Student: The target is a bacterial AraC-like DNA-binding protein: MLKSPYEIDCIHYAREYLTKNIHTPPSLAELAKIAGINEFKLKNGFKELFDTTVFGYLSEVKLTEAKEQLLSGLAIKVISENMGYSSVQHFSTAFSKKFGISPGKVKMN

The starting minibinder is: MPTDADLRRALREGGDGVDDVLSELPLTPAEMAEFLLLHIVIFSPASTPEEKRESAREALRLLRRAMRRERRRRAQ

Tutor: All structures and binding effects here come from computation, not measurement.

Student: How would you characterise the first round, D19T+P29H+S44Q?

Tutor: Predicted binding is greatly impaired, with no reliable placement on the target. The binder's D19 hydrogen-bonds to the backbone of target V54 and F55, its S44 rests against target K97, and its P29 has no lasting contact. Threonine may be too short to replace D19, but any of the three could be responsible.

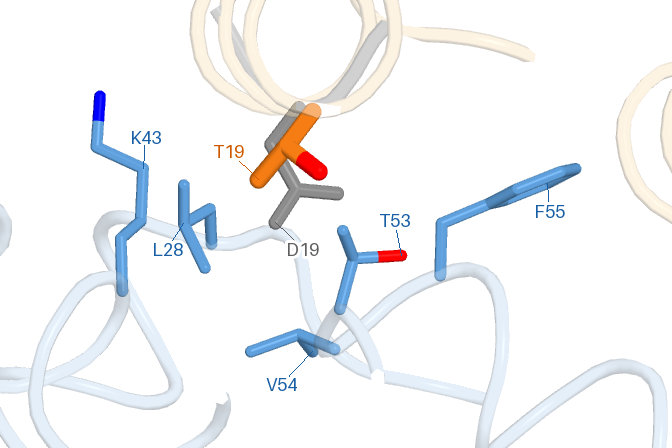
D19T overlaid on the parent's pose near target T53, V54 and F55, with the old side chain gray, the new orange and target residues blue. Only one of the repeated predictions is pictured each time, with dashes for its possible hydrogen bonds; some don't hold up in repeat predictions, and the text doesn't count them.

Student: Does E58M do anything to predicted binding?

Tutor: Not really, it's predicted to be neutral. Methionine trades a hydrogen bond to target H90 for nonpolar contact with the same ring, so that bond seems dispensable. The starting design remains the parent.

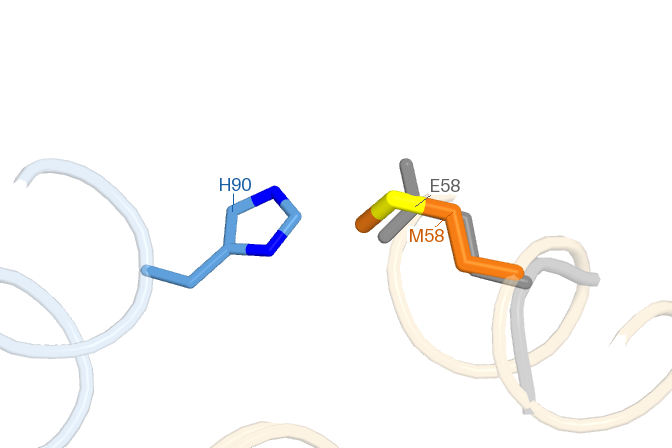
E58M beside target H90.

Student: Is E34L+F35V+L37F expected to enhance or reduce affinity?

Tutor: It's expected to reduce it sharply, and no dependable complex emerges. Leucine cannot make E34's hydrogen bonds to target S86 and H90, and valine offers target F55 less surface than F35 does. Phenylalanine may also crowd L37's site among target Y85, H90, F91 and A94. Their separate effects are unknown.

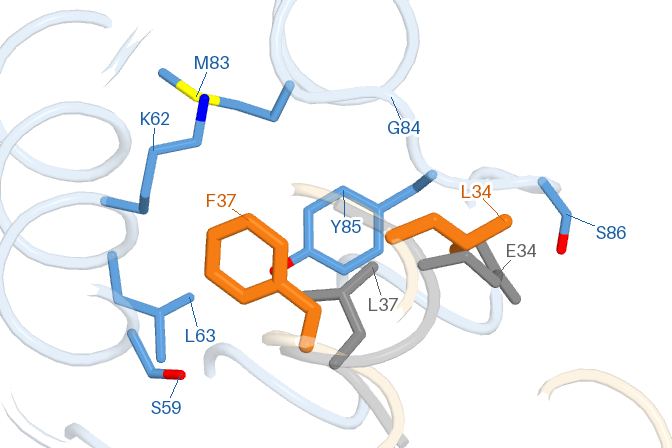
L37F and E34L near target L63, Y85 and S86.

Student: Which is predicted to bind more strongly, D16E+E34K+E58Q or the parent?

Tutor: The parent, by a wide predicted margin. E16 keeps the salt bridge to target K47, but K34 loses the hydrogen bonds to target S86 and H90, and both K34 and Q58 only graze H90. Since E58M is tolerated, I suspect the charge reversal at 34, though it isn't tested alone.

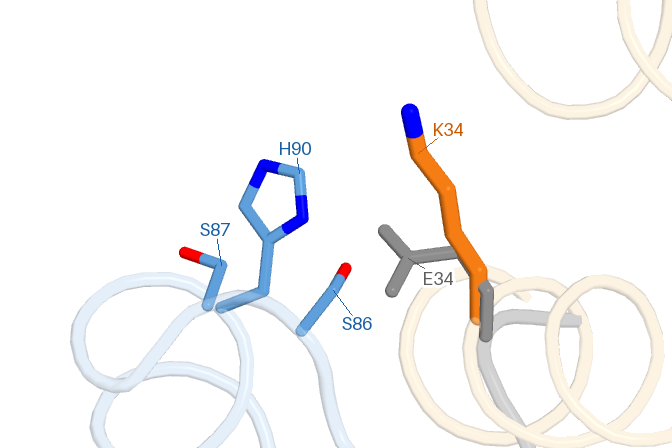
E34K with target S86, S87 and H90.

Student: Would V41T be expected to raise or lower binding?

Tutor: Neither, according to the prediction. Valine sits against target T93 and A94, whereas the similarly shaped but more polar threonine only brushes them and K97. The binder's L38 gains contact with target H90, perhaps compensating. The parent stays.

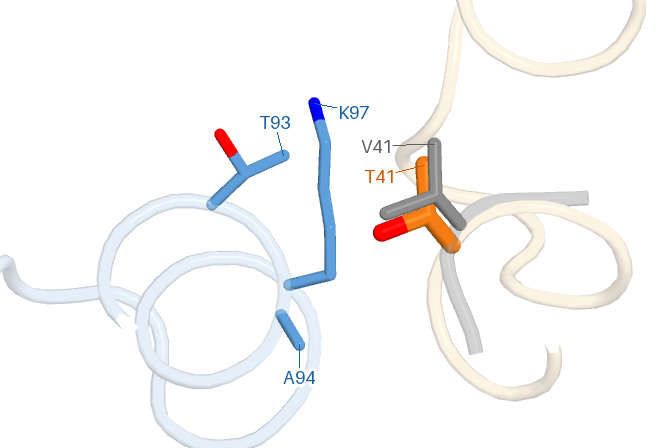
V41T near target T93, A94 and K97.

Student: Briefly, what is the expected effect of L37A?

Tutor: Much weaker predicted binding, with no trustworthy docked structure. Alanine's methyl group presumably cannot fill the largely aromatic pocket of target Y85, H90, F91 and A94. As a lone substitution, it points to L37 as an anchor.

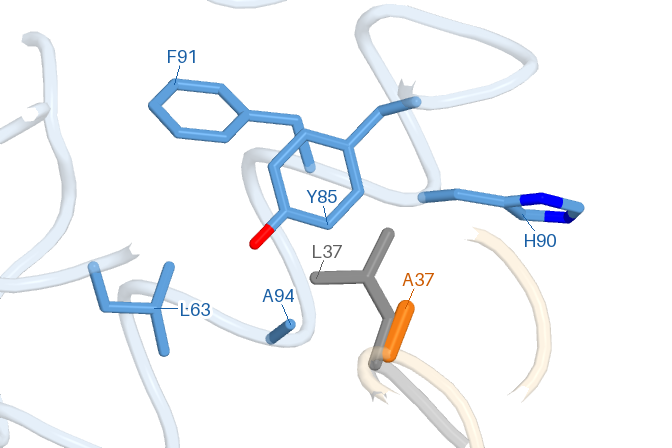
L37A among target L63, Y85, H90, F91 and A94.

Student: How does F35V+H39L+E58T fare?

Tutor: Predicted binding improves, and this becomes the parent. Positions 35 and 39 both lose steady contact with target F55, and T58 gives up the hydrogen bond to target H90, while the binder's L38 settles against that histidine. These contacts don't readily explain the gain, and no substitution can take sole credit.

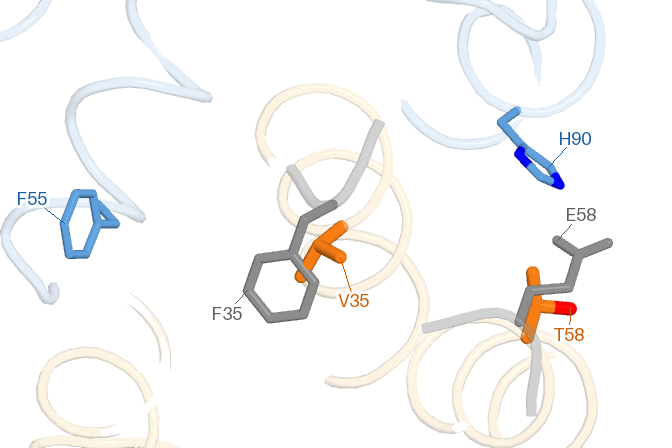
E58T and F35V with target F55 and H90.

Student: Does G15Q affect modelled binding at all?

Tutor: Yes, it's predicted to strengthen it. Glycine hardly reaches target T53, whereas glutamine lies against both T53 and G56. The added surface probably helps, and glutamine also suits a helix better than glycine. It is carried forward.

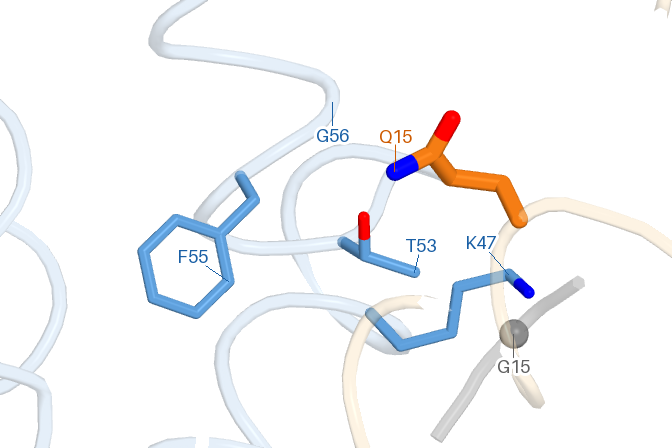
G15Q near target K47, T53, F55 and G56.

Student: Is L39H expected to be affinity-enhancing or affinity-reducing?

Tutor: It's expected to be reducing, so L39 stays. Neither residue touches the target consistently here, but the binder's Q15 loses contact with target G56. The effect may be indirect, through how the binder's helices sit in this particular parent.

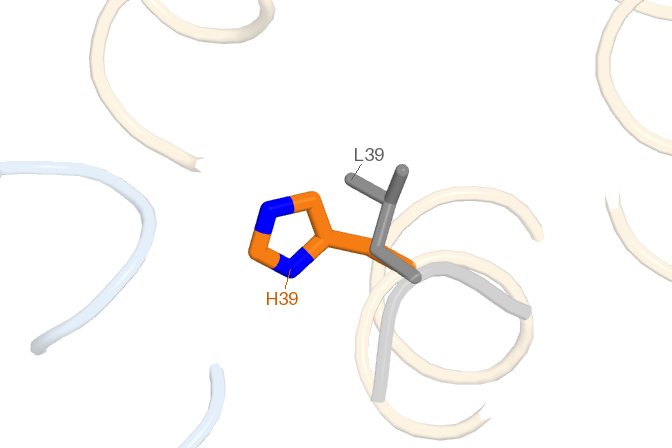
L39H, with no target residue close enough to draw.

Student: How does D19E+V35F+T58E rank against the parent?

Tutor: The parent is predicted to bind far more strongly. E19 keeps the backbone hydrogen bonds to target V54 and F55 but loses one to T53. E58 regains its bond to target H90, while F35 finds no steady partner. The binder's Q15 also comes away from target T53 and G56, which may contribute, but the cause isn't isolated.

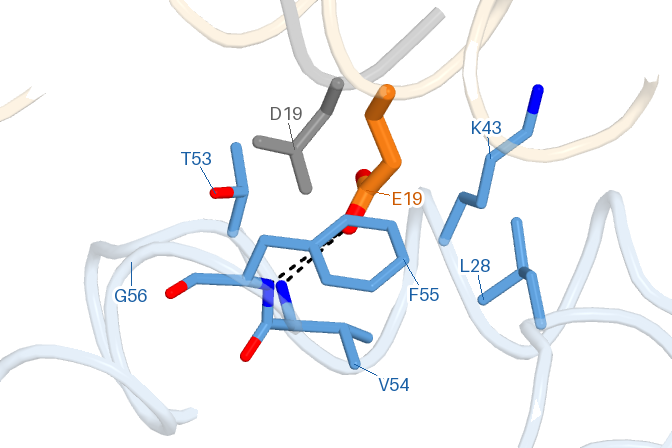
D19E near target K43, T53, V54 and F55.

Student: Would predicted binding rise or fall with D19S+L37M+E51D+T58P?

Tutor: It's expected to fall steeply, and the binder has no convincing position. Serine may not reach the target backbone that D19 holds, methionine reshapes the anchor at 37, and aspartate may fall short of E51's salt bridge with target K97. Proline could also disrupt the binder's fourth helix.

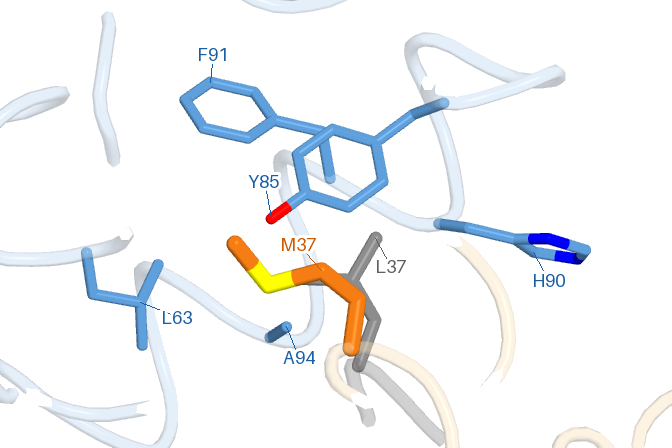
L37M among target L63, Y85, H90, F91 and A94.

Student: What's the short answer on S47L?

Tutor: It's expected to diminish binding greatly, leaving no reliable complex. The binder's S47 only skims target K97, so contacts hardly explain this. Serine may support the loop leading into the fourth helix, next to the binder residues that hold K97.

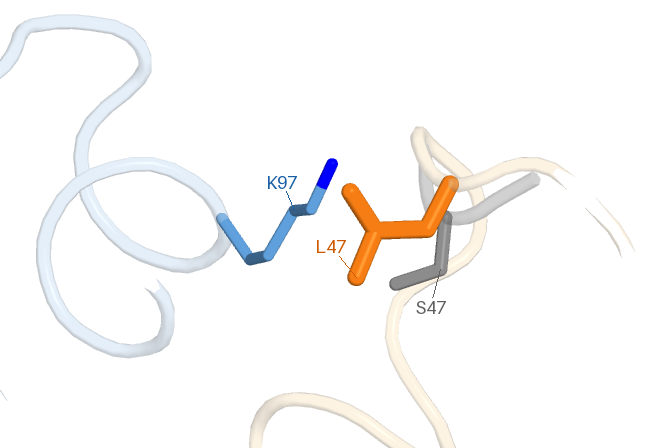
S47L overlaid on the parent's pose near target K97.

Student: How would you describe the outcome of A33R?

Tutor: Predicted binding is severely impaired, and no credible arrangement appears. The binder's small A33 fits against target Y85. Arginine is probably too bulky there, and would bring positive charge near target K62.

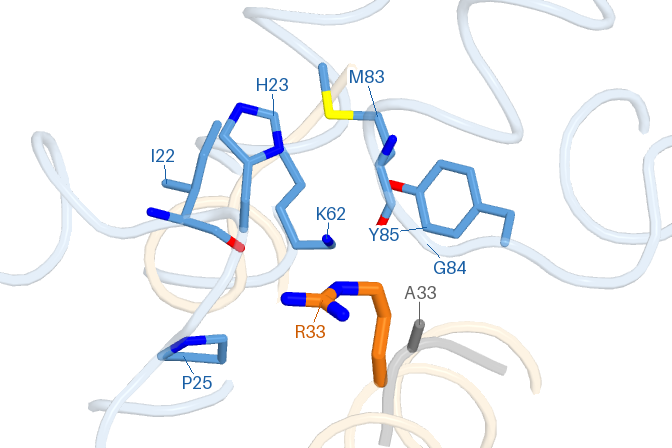
A33R overlaid on the parent's pose near target H23, P25, K62 and Y85.

Student: Does D19W+M32Q+L37T+A46E make any difference?

Tutor: Yes, it weakens predicted binding drastically, with no settled binding mode. Tryptophan removes the hydrogen-bonding carboxylate at 19, glutamine replaces M32's nonpolar contact with target F55, and threonine likely underfills L37's pocket. A46 bonds to target K97 through its backbone, so glutamate's effect is harder to judge.

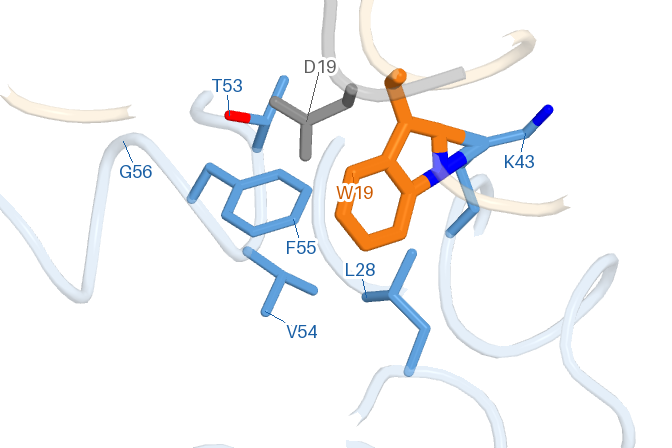
D19W near target K43, T53, V54 and F55.

Student: Is D19E+L22I+L36S+L39H expected to enhance or reduce affinity?

Tutor: It's expected to enhance it, making this the new parent. E19 retains the backbone bonds to target V54 and F55, and I22 keeps leucine's contact with F55. Where L36 lay against target L58 and S59, serine hydrogen-bonds to S59 and touches F55. The binder's H39, V18 and V35 now meet F55 too, and Q15 exchanges its contact with target G56 for a hydrogen bond to T52.

Student: Yet D19E and L39H both appear in earlier losing rounds.

Tutor: Their effects seem to depend on their neighbours. Perhaps the smaller S36 lets the binder close around target F55, but only the combination is tested.

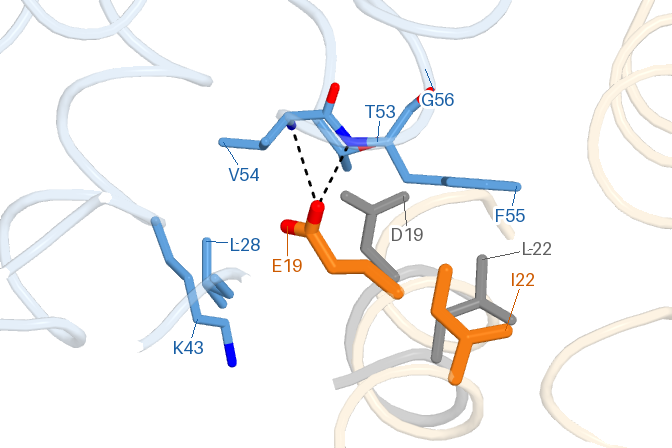
D19E and L22I near target L28, T53, V54 and F55.

Student: Which is predicted to be stronger, A33I+E34N+S44E or the parent?

Tutor: The parent comes out ahead. I33 adds target H23, P25 and K62 to its Y85 contact, N34 keeps a bond to target S86 but loses those to H90 and S87, and E44 still rests against target K97. The binder's Q15 and S36 lose their hydrogen bonds to target T52 and S59. The binder may have shifted, gaining surface at the expense of specific bonds.

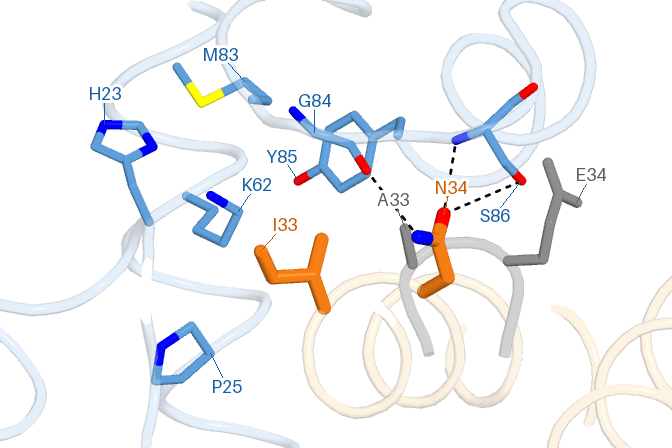
A33I and E34N near target H23, P25, K62, Y85 and S86.

Student: Would L37S be expected to raise or lower binding?

Tutor: It's predicted to lower it greatly, with no well-defined complex. Small, polar serine probably leaves the pocket of target Y85, H90, F91 and A94 unfilled, much as alanine would.

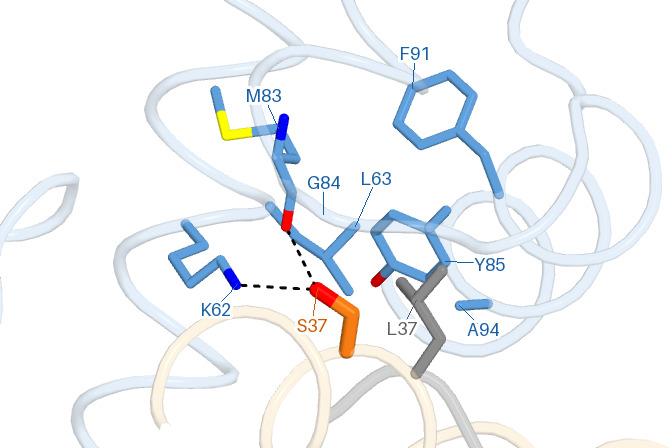
L37S near target L63, Y85, F91 and A94.

Student: Which design is best overall?

Tutor: The one made by D19E+L22I+L36S+L39H, predicted to bind far better than the start. Its net substitutions are G15Q+D19E+L22I+F35V+L36S+E58T, with position 39 back to histidine.

Its sequence is: MPTDADLRRALREGQDGVEDVISELPLTPAEMAEVSLLHIVIFSPASTPEEKRESARTALRLLRRAMRRERRRRAQ

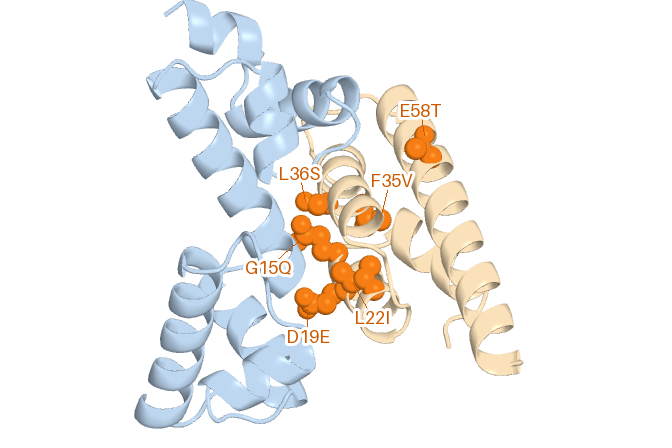
The final complex, target pale blue and binder pale orange, with side chains that differ from the start as orange spheres.

Student: So what does this target want from a binder?

Tutor: The predictions favor leucine at binder position 37, filling the pocket of target Y85, H90, F91 and A94, with small A33 beside it. They also favor a mostly nonpolar cluster around target F55, formed by the binder's V18, I22, M32, V35, S36 and H39.

Among polar contacts, they favor an acidic residue at 19 for the backbone of target V54 and F55, glutamine at 15 near target T52 and T53, and glutamate at 34 for target S86 and H90. The binder's D16, D20 and E51 pair with target K47, K43 and K97, though their individual worth is untested. Positions 41 and 58 tolerate some change.

The clearest things to avoid are a small residue at 37, arginine at 33 and leucine at 47. Replacing E34 or removing the acid at 19 also looks risky, though that evidence comes only from combined substitutions.